# Side-chain changes in a minibinder against a MazF family protein

The binding site on this MazF family transcriptional regulator poses a mixed chemical problem. Its strands are largely hydrophobic, while the adjoining loops are rich in acidic residues and threonines, so a binder must cover nonpolar surface while accommodating polar groups close by. All structures and changes in binding described here are computed, not measured.

Target sequence: MSQSPRRGDIWITDTGIRVLIISSTVYNEIPSEPTVIVVPVFDTEPDTGFGVDLGENDWAAPGLIASLRKARLTELRRRIGIQALTDVNNMLFRILATPDR

Starting minibinder, 83 residues: NSEIVSLKLSDAGISHSPDDPAFRLLKRLLRTLVGKESVRVDKNGIITFPRLDEEKIKKLRDYIDIFGSEETKRILKKLLFGE

In silico complex, binder last:
């Protein structure tokens, strides 16, 4: 059975880094879309003050956002719980609601 | 050499400024990979950090490839890998 990337998944890439899927599962399932939207996951707290503790030595850095080809995702590490996903959502909102201008 | 790497940021055109995207990405990645207390940037724009093993170098390159803009990728690969 294939494992489709879902929002809130932590995947390991073909080079061994961890990424958190932040694009919606509906978006990720679009057949013509070869990419998902991710943030990096580190094994220690990021030095930015915007890190999100996902548990199990996983720390999201939502200030680094990228489009990544689905083919680069090689192993589902785990799916984060709803509280961790809420924390990521809140941090993304804080980052994107920039009071510039 | 075998324990500490020093790189001059200006050699790749990187300003010693939090507004420089390449500097921000580099500093963030290095501090995460080796610990923030092990990465130092002085006022002359020299960044120092412990020598990375092969596994950490692969991760560093992949983080840059995934999360760097096209300009940031070019700059950091030149600085870090001579490319």
């Amino acid at each position: 059975m294939s494992q489709s990337p879902r929002r809130g998944d932590i995947w390991i890439t073909d080079t061994g880094i961890r990424v958190l899927i932040i694009s919606s599962t509906v978006y990720n399932e679009i057949p013509s879309e070869p990419t998902v939207i991710v943030v990096p996951v580190f094994d220690t707290e990021p030095d930015t003050g915007f890190g999100v503790d996902l548990g199990e030595n996983d720390w999201a850095a939502p200030g680094l956002i990228a489009s990544l080809r689905k083919a680069r995702l090689t192993e589902l590490r785990r799916r984060i719980g709803i509280q961790a996903l809420t924390d990521v959502n809140n941090m993304l909102f804080r980052i994107l609601a920039t009071p510039d201008r | 050499n075998s324990e500490i790497v020093s790189l001059k940021l200006s050699d790749a055109g990187i300003s010693h400024s939090p507004d420089d995207p390449a500097f921000r990405l580099l500093k963030r990645l290095l501090r995460t990979l080796v610990g923030k207390e092990s990465v130092r940037v002085d006022k002359n724009g020299i960044i120092t950090f412990p020598r990375l093993d092969e596994e950490k170098i692969k991760k560093l390159r992949d983080y840059i490839d995934i999360f760097g803009s096209e300009e940031t990728k070019r700059i950091l690969k030149k600085l870090l890998f001579g490319e």

Each step mutates the binder and is compared with the running best, initially the starting design.

Step 1. The binder with F67L should bind far less avidly than the running best. In helix 2, binder Phe67 lies against target Val19, Val38, Val39, Pro40, Leu64 and Ala66. With leucine, no reliable complex emerges, suggesting that this hydrophobic patch needs the larger aromatic ring.

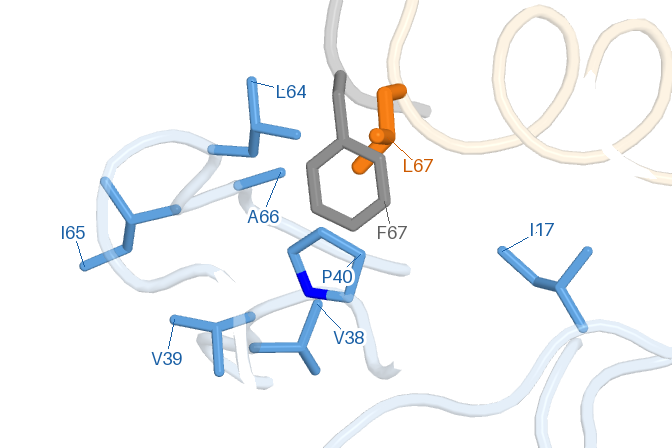
F67L beside target Val38, Pro40 and Leu64, with the old side chain gray, the new one orange and target residues blue. Dashes in these pictures mark polar contacts in a single prediction; the text goes by what most predictions agree on, which may be fewer bonds.

Step 2. With L29A, predicted affinity increases. Binder Leu29, in helix 1, rests on target Phe42, which alanine hardly reaches. However, binder Thr32 and Tyr63 gain hydrogen bonds to the target backbone at Asp43 and Val41, respectively, perhaps because the smaller residue lets both helices settle. L29A is carried forward.

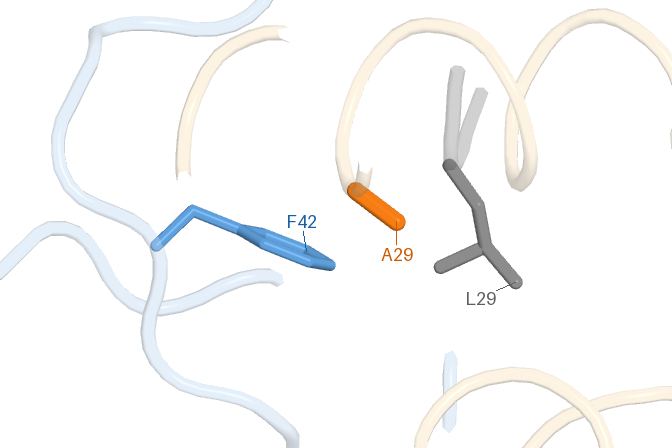
L29A beside target Phe42.

Step 3. Judged against the running best, the A29Y and Y63M variant's modelled hold is far looser. Binder Tyr29 reaches target Ile17 and Phe42, but binder Met63 lacks the bond to target Val41, and binder Thr32 loses its contacts. Renewed bulk at position 29, the lost tyrosine at 63, or both may be responsible.

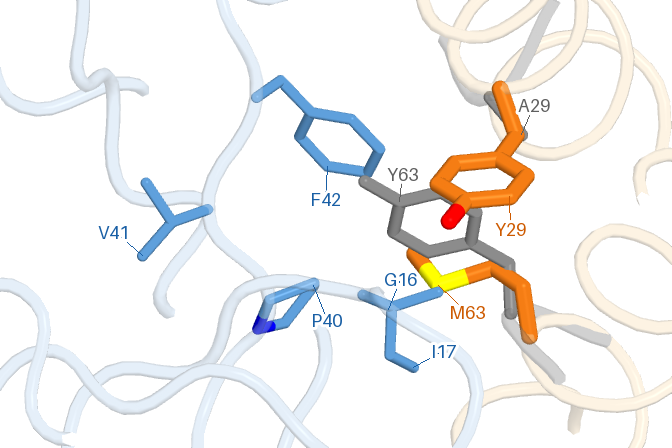
A29Y and Y63M near target Ile17, Val41 and Phe42.

Step 4. With R28Q and Y63F, predicted binding suffers. In helix 1, binder Gln28 trades contact with target Pro46 for a hydrogen bond to the backbone of target Asp47. Binder Phe63 still meets target Phe42 but has no hydroxyl to offer target Val41, and binder Thr32 releases target Asp43. Either mutation could carry the cost.

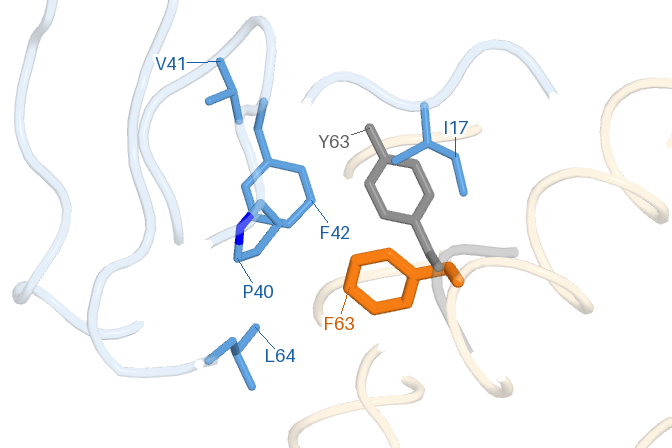
Y63F near target Pro40, Val41 and Phe42.

Step 5. The R31H and K58I variant is predicted to be a stronger binder than the running best. Binder position 31, in helix 1, exchanges a salt bridge with target Asp47 for packing against target Thr44. In helix 2, binder Ile58 sits on target Thr15, which lysine only grazed, while binder Asp62 loses a hydrogen bond to target Thr13. The added packing may outweigh the polar losses, though the two contributions are not separated. Both mutations are kept.

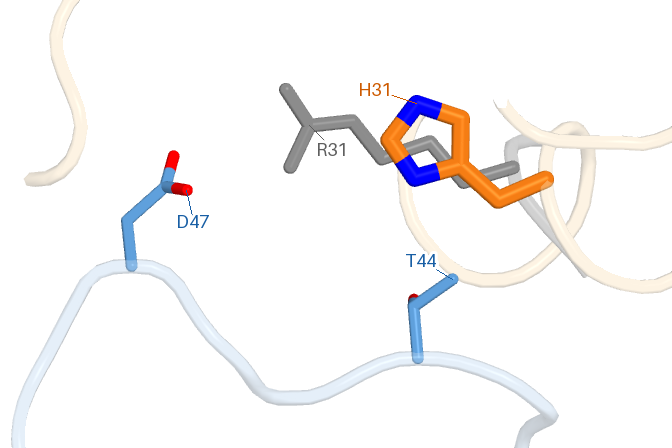
R31H near target Thr44 and Asp47.

Step 6. The binder with D62E and Y63T should bind far less avidly. In helix 2, binder Glu62 keeps the salt bridge to target Arg72 and avoids the like charge of target Asp14, but loses a hydrogen bond to target Thr15. Binder Thr63 retains only target Phe42, giving up Ile17 and Val41, probably because it is too short.

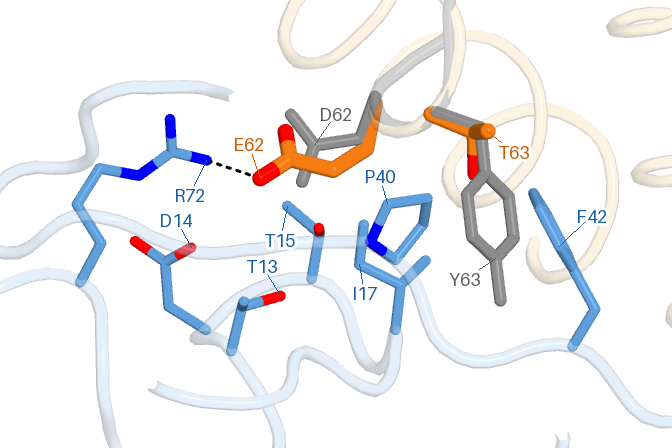
D62E and Y63T near target Thr15, Ile17, Phe42 and Arg72.

Step 7. When F67L is applied to the present running best, computed affinity decreases sharply. The contacts of binder Phe67 with the hydrophobic patch again give way to an uncertain placement, so the mutations adopted since step 1 do not appear to compensate.

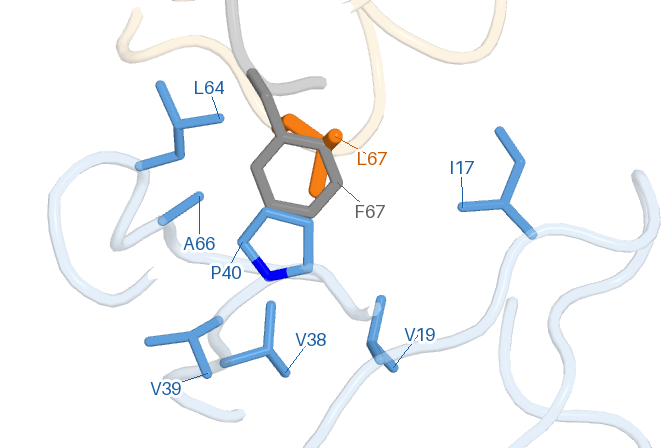
F67L beside target Val19, Val38, Pro40 and Leu64.

Step 8. The I58L and Y63L variant's predicted hold is much looser than that of the running best. Binder Leu58 slips off target Thr15. Binder Leu63 preserves packing with target Ile17 and Phe42 but cannot bond to Val41, and binder His31 and Thr32 also lose contacts. Hydrophobic character alone seems insufficient at one or both positions.

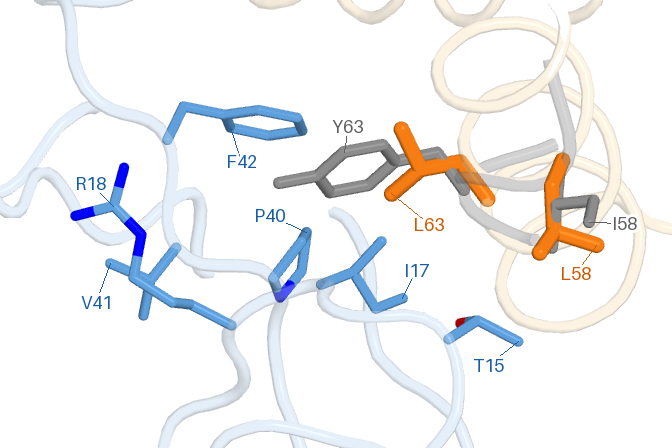
I58L and Y63L near target Thr15, Ile17 and Phe42.

Step 9. With P18H, modelled binding is essentially unaffected. Proline and histidine in this binder loop both merely brush target Asp47 and Thr48, so little seems to be at stake. The binder keeps Pro18.

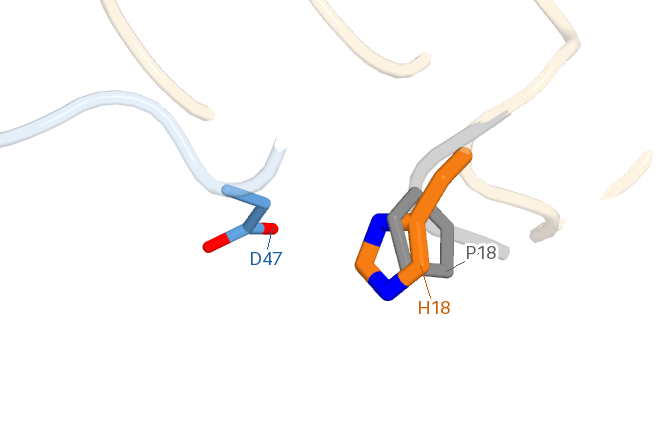
P18H near target Asp47.

Step 10. The P18N and T32D variant is expected to be a weaker binder. Binder Asn18 makes no lasting contact. In helix 1, binder Asp32 gains a salt bridge to target Arg18 and keeps the backbone bond to target Asp43, but brings its negative charge close to that acid. Repulsion may explain the result, together with lost packing on target Thr44 and the lost hydrogen bond from binder Tyr63.

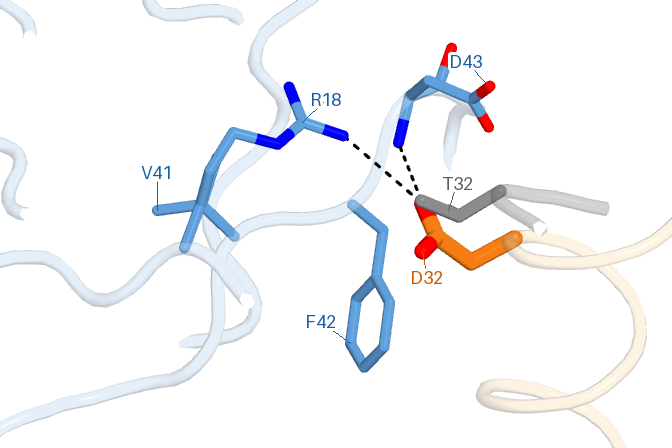
T32D near target Arg18, Phe42 and Asp43.

Step 11. The binder with T32Y and I58K should bind far less avidly. Binder Thr32 fits against target Phe42 and Asp43, and binder Ile58 against target Thr15, whereas the variant cannot be placed with confidence. Earlier designs accommodate Lys58, which makes crowding by tyrosine the likelier cause.

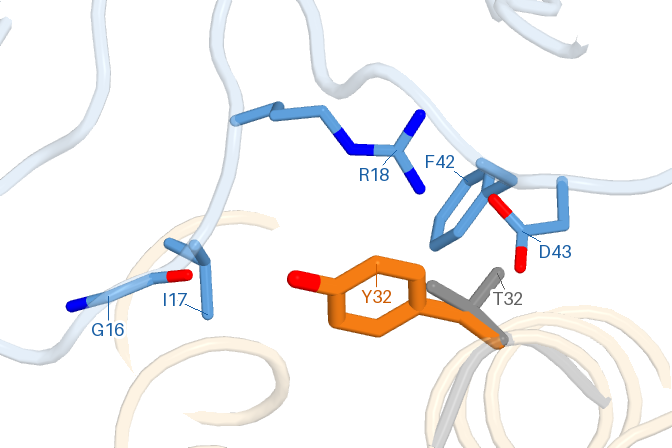
T32Y laid onto the earlier design's pose, near target Arg18, Phe42 and Asp43.

Step 12. With H16D and F49Y, predicted affinity stays about the same. Binder positions 16, in a loop, and 49, in strand 3, have no persistent target contact before or after mutation. Neither change is adopted.

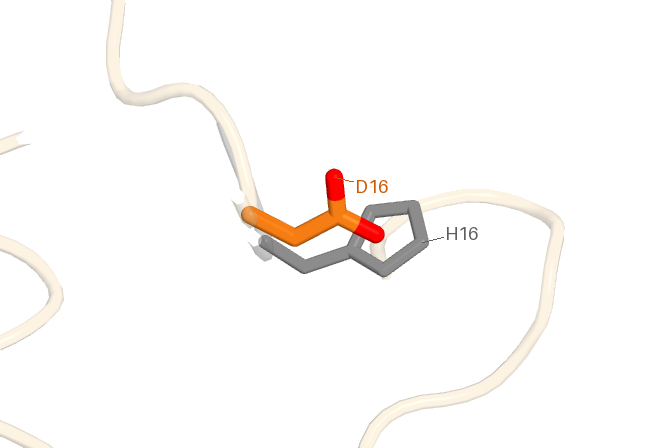
H16D, with no target residue close enough to be drawn.

Step 13. Against the running best, the T32Y and K36L variant's computed hold is far looser. Lys36, in a binder loop, ordinarily leans on target Thr44, next to the contacts of binder Thr32, but the variant has no dependable bound arrangement. The parallel with step 11 points to tyrosine, although neither step isolates it.

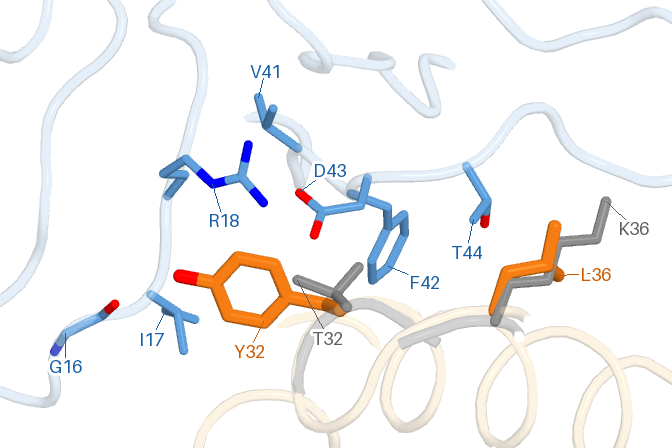
T32Y and K36L laid onto the earlier design's pose, near target Phe42, Asp43 and Thr44.

Step 14. With H31S and I66D, predicted binding suffers greatly. Binder His31 contacts target Thr44, and binder Ile66, in helix 2, contacts target Leu68. The variant yields no credible complex. A carboxylate against leucine is plausibly costly to desolvate, though serine may contribute too.

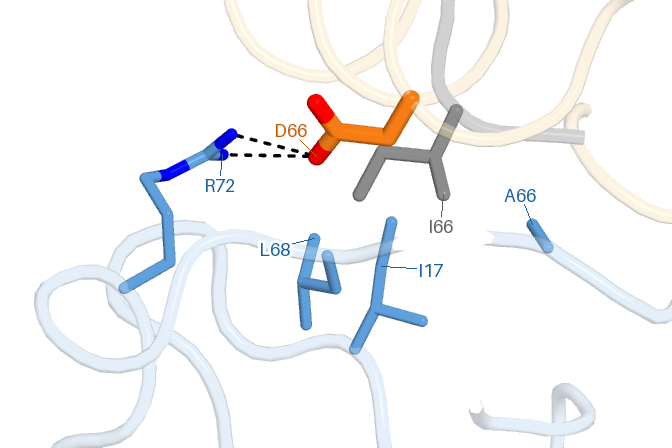
I66D near target Ile17, Leu68 and Arg72.

Step 15. The T32E and I66V variant is modelled as a weaker binder. Binder Val66 still touches target Leu68, while binder Glu32 pairs with target Arg18 but approaches the like charge of Asp43. As in step 10, packing on target Thr44 and the bond from binder Tyr63 disappear. New polar links from binder Arg28 to target Thr44 and from binder Lys36 to target Asp47 apparently do not compensate.

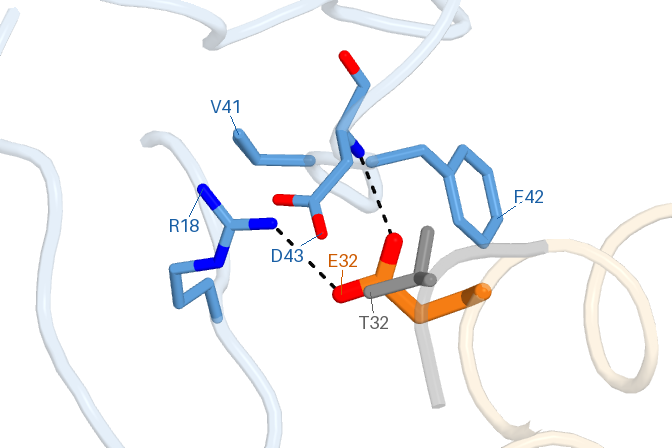
T32E near target Arg18, Phe42 and Asp43.

Step 16. The binder with R24Y and R28I should bind more avidly than the running best. In helix 1, binder Arg24 scarcely reaches target Thr48, whereas tyrosine covers target Pro46, Thr48 and Leu64. Binder Ile28 keeps contact with target Phe42, leaves Pro46, and replaces a backbone hydrogen bond to Thr44 with packing, as binder His31 leaves that threonine. Broader nonpolar coverage may explain the pair's gain. Both mutations are carried forward.

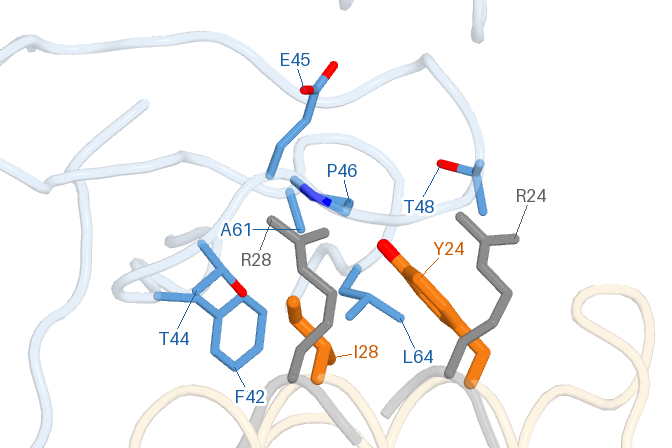
R24Y and R28I near target Phe42, Thr44, Pro46, Thr48 and Leu64.

Step 17. With I66Y, affinity is expected to decrease. Binder Tyr66 keeps contact with target Leu68 and adds packing and a hydrogen bond with target Arg72. Yet binder Asp62 leaves target Ile17, and binder Tyr63 loses its bond to target Val41, suggesting that the larger ring unsettles its neighbors.

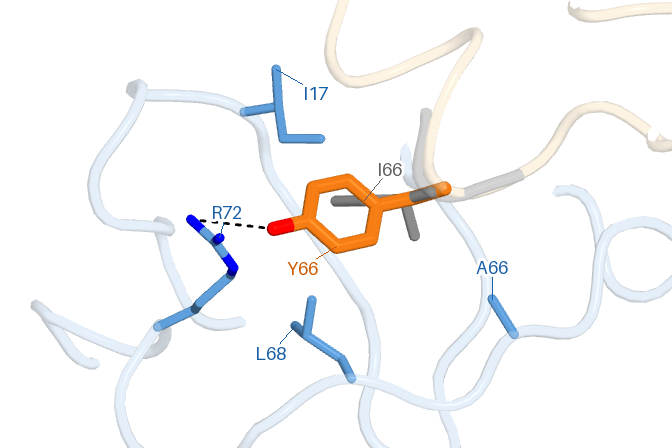
I66Y near target Leu68 and Arg72.

The best design overall is that of step 16, carrying R24Y, R28I, L29A, R31H and K58I. It is predicted to bind far better than the start, and its interface is modelled with confidence.

Final sequence: NSEIVSLKLSDAGISHSPDDPAFYLLKIALHTLVGKESVRVDKNGIITFPRLDEEKIIKLRDYIDIFGSEETKRILKKLLFGE

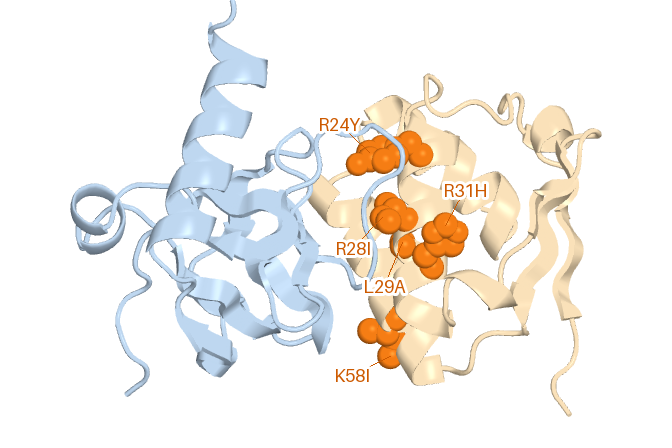
The final complex, with the target pale blue, the binder pale orange and side chains that differ from the start as orange spheres.

On binder helix 2, the predictions favor Phe67 in the target's hydrophobic patch and Tyr63, whose ring covers target Ile17, Pro40 and Phe42 while its hydroxyl bonds to the Val41 backbone. Around them, binder Ile58 and Ile66 supply branched nonpolar contacts with target Thr15 and Leu68, and binder Asp62 pairs with target Arg72. On helix 1, they favor aromatic Tyr24 and aliphatic Ile28 against the target loop, a small residue at 29 and compact, neutral Thr32, while binder Lys27 forms a salt bridge with target Asp47.

The predictions disfavor leucine at binder position 67 and tyrosine at 66. On the less direct evidence of paired mutations, they also disfavor replacing Tyr63, placing an acid or tyrosine at 32, and placing aspartate at 66. Overall, they favor close packing that preserves the hydrogen bonds to the target backbone at Val41 and Asp43 over extra polar contacts gained at the expense of either bond.